# Designing a minibinder against a Streptomyces repressor

A phenylalanine sits in a short loop of the target, with an arginine beside it and a glutamate close by, offering a binder an aromatic surface flanked by opposite charges. The target is the C-terminal region of a transcriptional repressor from Streptomyces mirabilis, and the binder has 80 residues and three helices.

Target sequence: MISSRTVGRTDWPLPEPPEPDPDNLEGALTAIADAALRRALDPSMVRLGQIAIAHASRFPEIARQVHGAGFWPRRQLVGDLLHRHAATGAIVLDDDPDILAEHFLGMVSGAPARLASFGIVRDADEQERHTRAAVRLFLRSLAPGR

Starting binder: MSEKERKKDVRESWRRIFRDLDYDDKLLKKAVKILEKLLEAADKIEKSGNSGSDKTDKKARKLREQIDKVLKLLSEVLQF

Backbone model:
């Protein structure tokens, strides 16, 4: 076998995320999810995550620097968005918005990143269905009253 | 703050975050490859059971410095 090309899991083919609208929470969360997925599924990011795990005992700073650089700003933004929409009465927060933001990011990019480390990547249509389902599930948990 | 100003402020913040996530893919790929090679070299020095030689200790320190430099580069490529 001479083929030495590593076919990347995907050049993630999602369209550029739509510009966020503060009054459209679902659209904003979907745009954040698509951006998080693009970063999580980048083959170089997948490899860096594998390296971080493999060397965590000697070089724990690898994971902290890589994860924190992208994750914490996104968590902060999601938490702020949730807070603002709760203040208008559009949603109800039963917990700390930062905790809810972490759950959201985990729902949309956690499993895809883990699977990609094993060489398993959903096709774009399947991933879109999963992303939309995650966003809808998350929003149902925030709905006011019942 | 007016409703229009709130919408503009959120949009600017989100645009900045999405633009800042649009990192240089080629630079990232190269930095990750260099990091991987440096870590492999560091593992080899450790598995040799160390040395007690001054020359081997200097190589280990230089590798650690190079790893730190690559980590700083990765932070810059991936952060804003």
């Amino acid at each position: 076998m001479i083929s030495s090309r590593t076919v990347g899991r995907t050049d993630w083919p999602l369209p550029e995320p739509p510009e966020p609208d503060p009054d459209n929470l679902e659209g904003a969360l979907t745009a954040i999810a698509d951006a998080a997925l693009r970063r999580a599924l980048d083959p170089s990011m997948v490899r860096l995550g594998q390296i971080a795990i493999a060397h965590a005992s000697r070089f724990p700073e690898i994971a902290r620097q890589v994860h924190g650089a992208g994750f914490w700003p996104r968590r902060q933004l999601v938490g702020d968005l949730l807070h603002r929409h709760a203040a208008t009465g559009a949603i109800v927060l039963d917990d700390d918005p930062d905790i809810l933001a972490e759950h959201f990011l985990g729902m949309v990019s956690g499993a895809p990143a883990r699977l990609a480390s094993f060489g398993i990547v959903r096709d774009a249509d399947e991933q879109e269905r999963h992303t939309r389902a995650a966003v809808r599930l998350f929003l149902r948990s925030l709905a006011p009253g019942r | 703050m007016s409703e229009k100003e709130r919408k503009k402020d959120v949009r600017e913040s989100w645009r900045r975050i999405f633009r800042d996530l649009d990192y240089d893919d080629k630079l990232l790929k190269k930095a990750v490859k260099i990091l991987e090679k440096l870590l492999e070299a560091a593992d080899k020095i450790e598995k040799s059971g160390n040395s007690g030689s001054d020359k081997t200790d200097k190589k280990a320190r230089k590798l650690r410095e190079q790893i730190d430099k690559v980590l700083k580069l990765l932070s810059e490529v991936l952060q804003f």

All structures and effects on binding here are a prediction model's presumably reasonable guesses, not measurements. Each round makes one substitution in the working design, the best binder so far.

1. What does p.Leu71Ile, which moves a side-chain branch in helix 3, do to binding? Predicted binding is essentially unchanged. Isoleucine keeps leucine's contact with target Ile62 and adds target Gln65, so either hydrophobic shape seems to serve. The starting binder remains the working design.

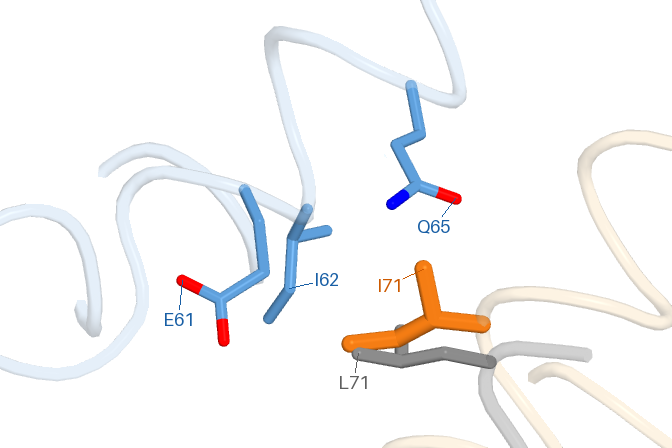
The p.Leu71Ile site, with the old side chain gray, the new one orange, and target Glu61, Ile62 and Gln65 blue. These views use one predicted model apiece and draw its polar contacts as dashes; some don't hold up in repeat predictions, and the text doesn't count them.

2. What happens when p.Leu35Val shortens a side chain in helix 2? Computed binding goes down sharply, and leucine stays. It only grazes target Leu48 and Ile51, but valine makes no lasting contact and the binder shifts. Valine is less comfortable in helices, so it may disturb the packing that positions the binding face.

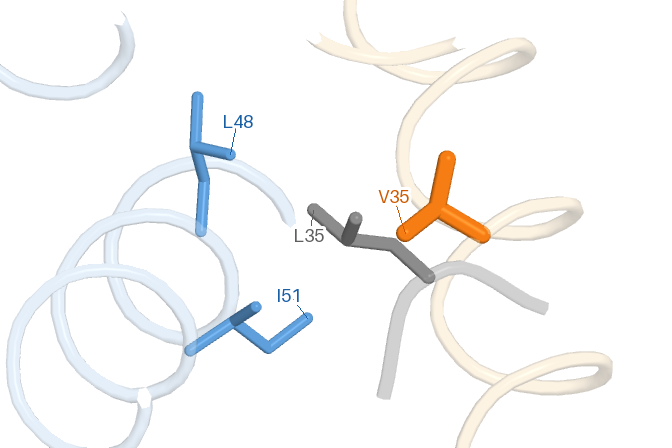
The p.Leu35Val site with target Leu48 and Ile51.

3. Does the negative charge of p.Gln79Glu matter in the binder's tail? Predicted binding is about the same, so the substitution is set aside. Glutamine has no regular partner, and glutamate merely brushes target Ala69 and Pro73, neither of which can pair with its charge.

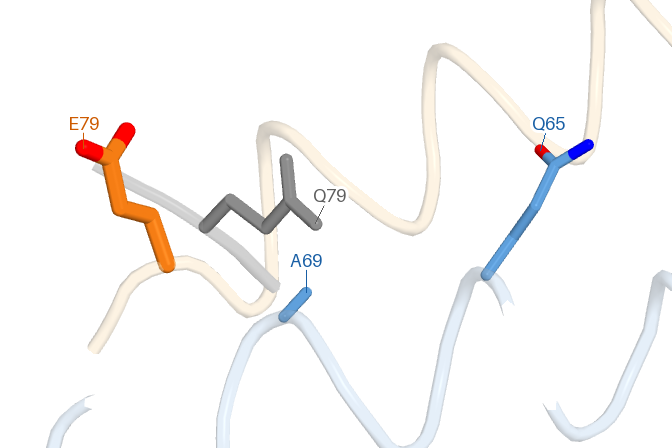
The p.Gln79Glu site with target Gln65 and Ala69.

4. How does the charge reversal p.Lys29Asp fare in helix 2? Computed binding holds level. Aspartate turns lysine's faint contact with target Ser44 into a hydrogen bond, which may only replace bonds to water. Lysine is retained.

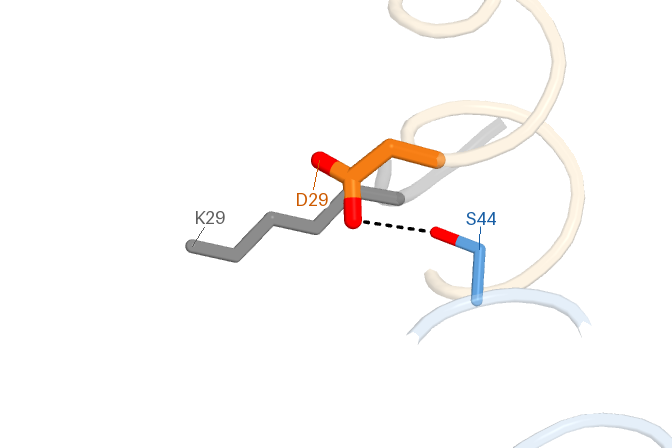
The p.Lys29Asp site with target Ser44.

5. What follows when p.Arg6Gly removes a side chain from helix 1? Predicted binding is unchanged, and arginine stays. Its light touch on target Pro22 disappears and the binder moves, suggesting that this side chain contributes little at this stage.

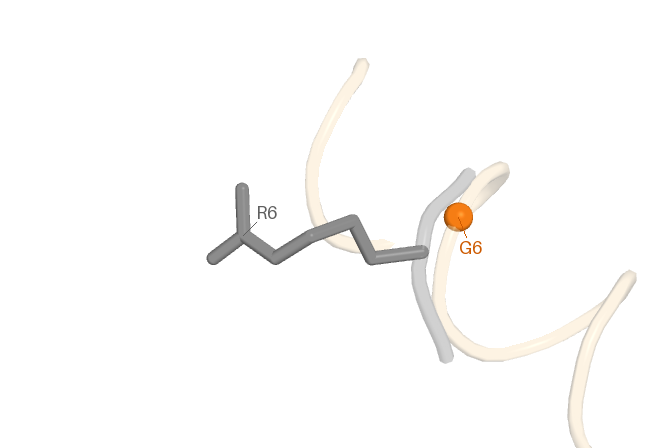
The p.Arg6Gly site, with no target residue near enough to draw.

6. What does the more flexible side chain of p.Ile67Met bring to helix 3? Computed binding hardly moves. Both residues rest against target Phe59, the loop phenylalanine. The binder repositions, gaining some contacts and losing others, and isoleucine is kept.

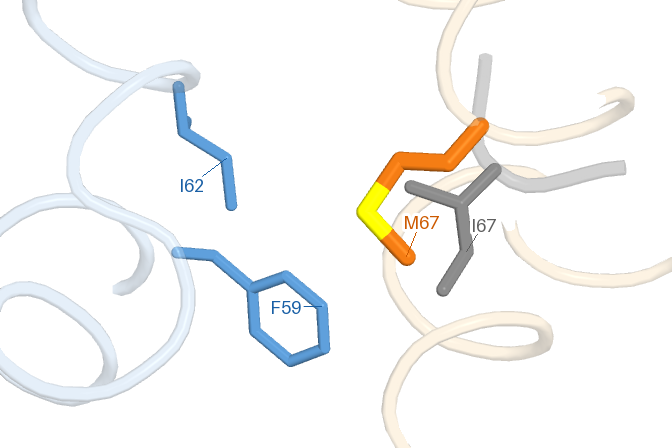
The p.Ile67Met site with target Phe59 and Ile62.

7. How does helix 2 respond to the bulky ring of p.Ala42Trp? Predicted binding is stronger, and this becomes the working design. Alanine scarcely reaches target Arg58, whereas tryptophan lies against both Arg58 and Phe59. Binder Asp43 also trades its salt bridge to target Arg58 for a hydrogen bond to target His55. A broad ring suits the flat faces of arginine and phenylalanine, which plausibly explains the gain.

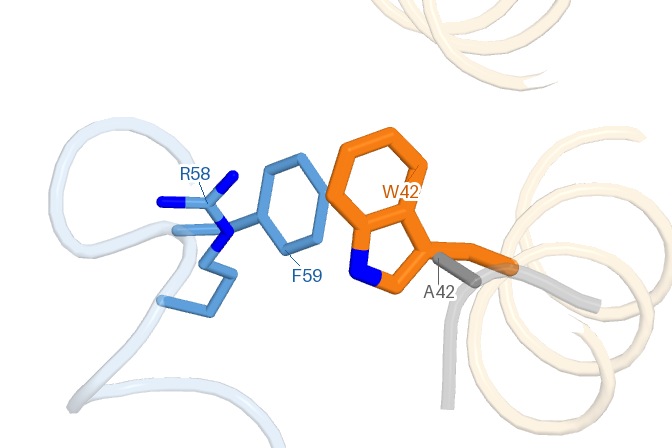
The p.Ala42Trp site with target Arg58 and Phe59.

8. What comes of p.Val32Thr, a hydroxyl in place of a methyl in helix 2? It is predicted to weaken binding and is dropped. Both residues meet target Arg47 and Leu48, so the likely cost is chemical: a polar group now sits against leucine and the arginine side chain without a new hydrogen bond to the target.

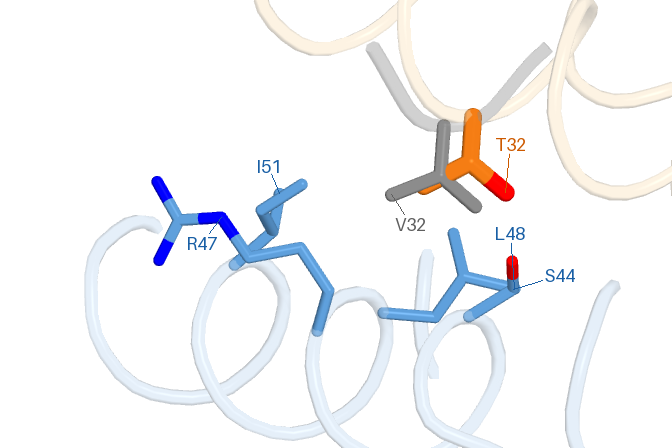
The p.Val32Thr site with target Ser44, Arg47, Leu48 and Ile51.

9. What is the effect of p.Leu39Ala, further along helix 2? Predicted binding is reduced, so leucine remains. It spans target His55 and Phe59, while alanine reaches only His55, and the hydrogen bond from binder Asp43 is lost too. A longer nonpolar side chain seems needed to fill this space.

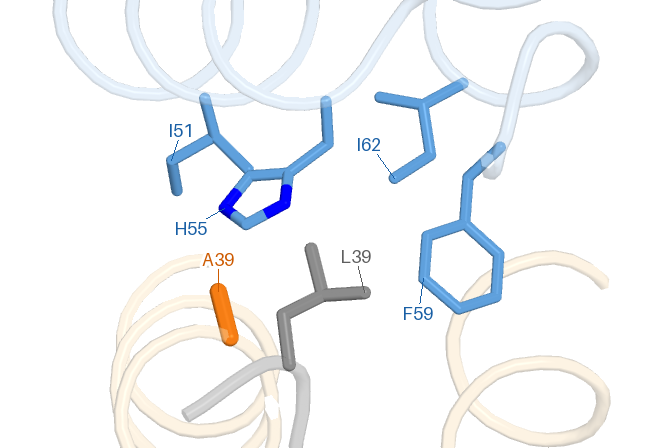
The p.Leu39Ala site with target Ile51, His55, Phe59 and Ile62.

10. Does an aromatic ring in helix 3, from p.Leu71Tyr, change anything? Computed binding stays about level, and leucine is kept. Like isoleucine earlier, tyrosine preserves the contact with target Ile62 and adds target Gln65. The position appears tolerant of different large side chains.

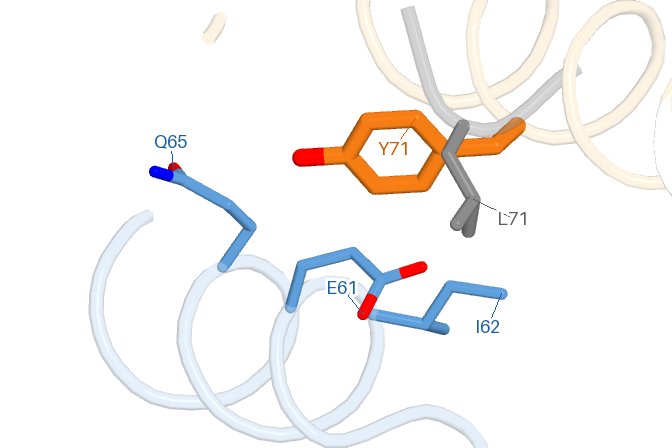
The p.Leu71Tyr site with target Glu61, Ile62 and Gln65.

11. What if p.Phe80Arg makes the binder's last side chain positive? Predicted binding is much the same. Phenylalanine only skims target Ala69 and arginine finds no stable partner, so there is apparently little to lose. The substitution is not adopted.

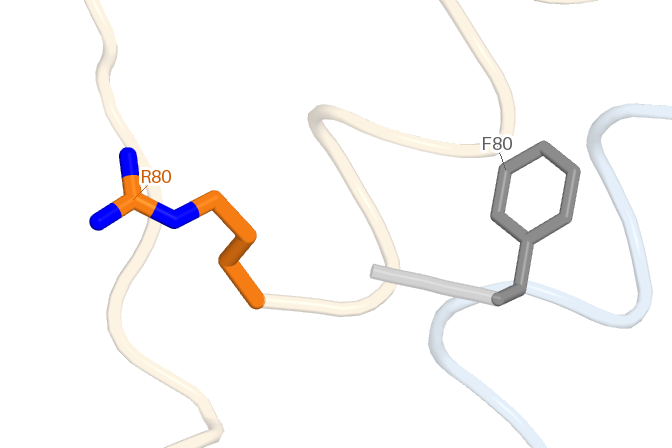
The p.Phe80Arg site, with the old binder overlaid on the new pose and no target residue near enough to draw.

12. How does trading charge for hydrophobicity with p.Asp43Leu play out in helix 2? Predicted binding is unchanged, and aspartate stays. The hydrogen bond to target His55 gives way to nonpolar contact with the same residue, apparently an even exchange.

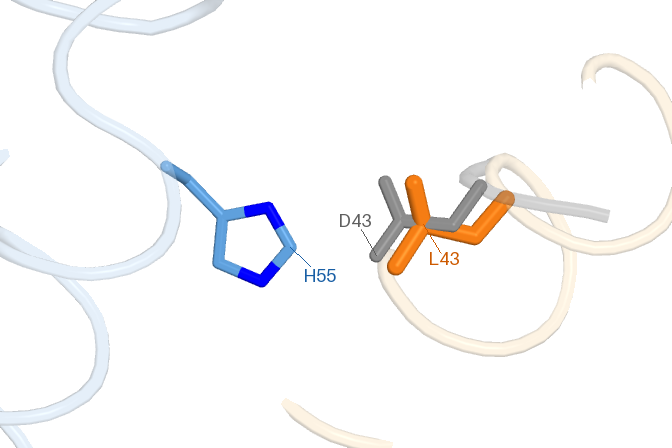
The p.Asp43Leu site with target His55.

13. What happens when p.Trp14Met replaces a large ring in helix 1? Computed binding holds steady, so the working design stands. Methionine retains target Pro20, Pro22, Ala28 and Leu77, but loses Ile32, Leu81 and a hydrogen bond to the Leu77 backbone. New contacts from binder Val10 and Phe18 may compensate.

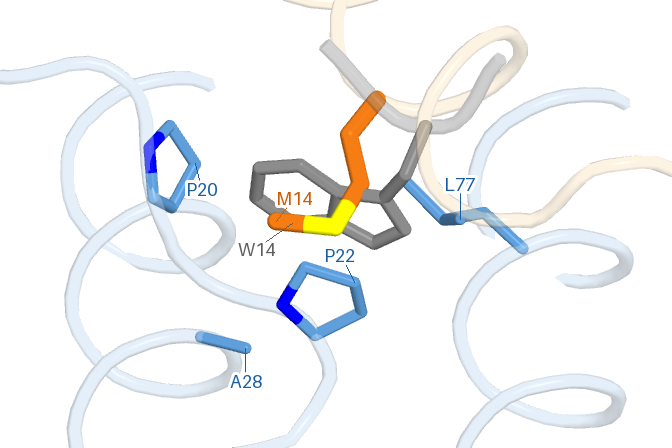
The p.Trp14Met site with target Pro20, Pro22, Ala28 and Leu77, the old binder overlaid on the new pose.

14. And what does a polar amide, from p.Trp14Gln, do at that position? Computed binding goes up, and the substitution joins the working design. Glutamine keeps only target Pro20 and Ala28, but the binder shifts, and its Arg6 gains a salt bridge to target Asp23 and contact with target Thr88. Since methionine brings no gain, shrinking the side chain is not enough. The benefit may come from how glutamine lets the helix settle.

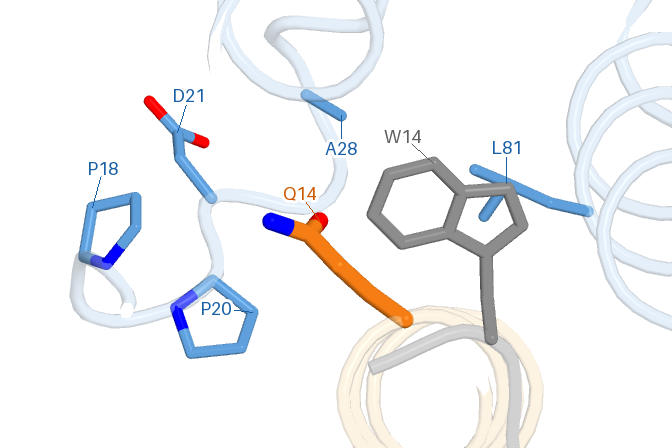
The p.Trp14Gln site with target Pro18, Pro20, Asp21, Ala28 and Leu81, the old binder overlaid on the new pose.

15. How does the neighboring position take the long, positive side chain of p.Ser13Lys? Predicted binding is weaker, and serine remains. Serine nestles against target Leu81 and hydrogen-bonds to its backbone, whereas lysine holds no contact. Binder Asp9 also loses its salt bridge to target Arg84. Lysine is probably too long here, or repelled by that arginine.

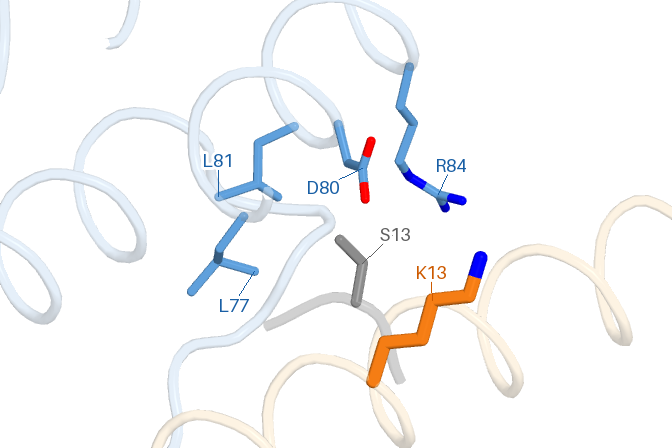
The p.Ser13Lys site with target Leu77, Asp80, Leu81 and Arg84.

16. What results from p.Glu5Phe near the start of helix 1? Computed binding goes down, and glutamate is kept. Neither residue consistently touches the target, so direct contacts do not explain this. The binder shifts and the salt bridge from its Asp9 to target Arg84 breaks, though another forms elsewhere. The effect is presumably indirect.

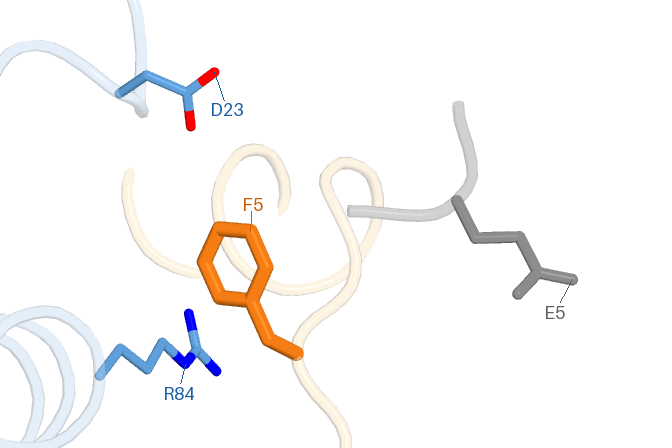
The p.Glu5Phe site with target Asp23 and Arg84, the old binder overlaid on the new pose.

17. What does p.Tyr23Asp do in the loop between helices 1 and 2? It is predicted to weaken binding greatly and is discarded. Tyrosine fits among target Pro13, Leu14, Arg39 and Asp42, hydrogen-bonding to the last. Aspartate loses all of this, and neighboring binder residues lose contacts too. It likely leaves a gap and may be repelled by target Asp42.

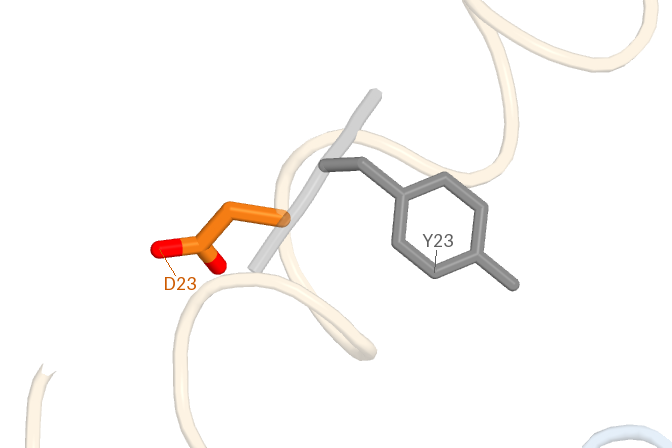
The p.Tyr23Asp site, with the old binder overlaid on the new pose and no target residue near enough to draw.

The best design carries p.Ala42Trp and p.Trp14Gln. Its predicted binding is improved over the start, and its interface is modelled with confidence.

Final binder: MSEKERKKDVRESQRRIFRDLDYDDKLLKKAVKILEKLLEAWDKIEKSGNSGSDKTDKKARKLREQIDKVLKLLSEVLQF

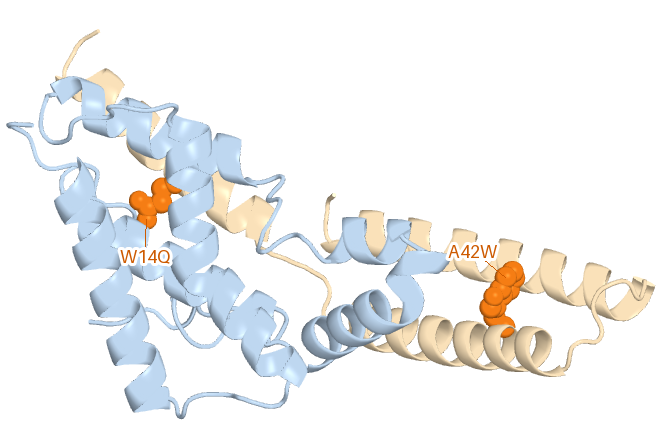
The final complex, with the target pale blue, the binder pale orange, and binder Gln14 and Trp42 as orange spheres.

The predictions favor a binder whose second helix presents a nonpolar stripe: Val32 against target Arg47 and Leu48, Leu39 across target His55 and Phe59, and a large ring at position 42 against Phe59. Binder Leu35 matters too, perhaps as structural support. In the preceding loop they favor Tyr23, which combines aromatic bulk with a hydrogen bond to target Asp42.

On helix 1, they favor a small hydrogen-bonding residue at position 13 and glutamine over tryptophan or methionine at 14. Around these, binder Arg6 and Asp9 pair with target Asp23 and Arg84, respectively. Binder positions 29, 43, 67, 71, 79 and 80 tolerate the alternatives tried. The changes to avoid are shortening Leu35 or Leu39, making position 32 polar, and placing lysine at 13, phenylalanine at 5 or aspartate at 23.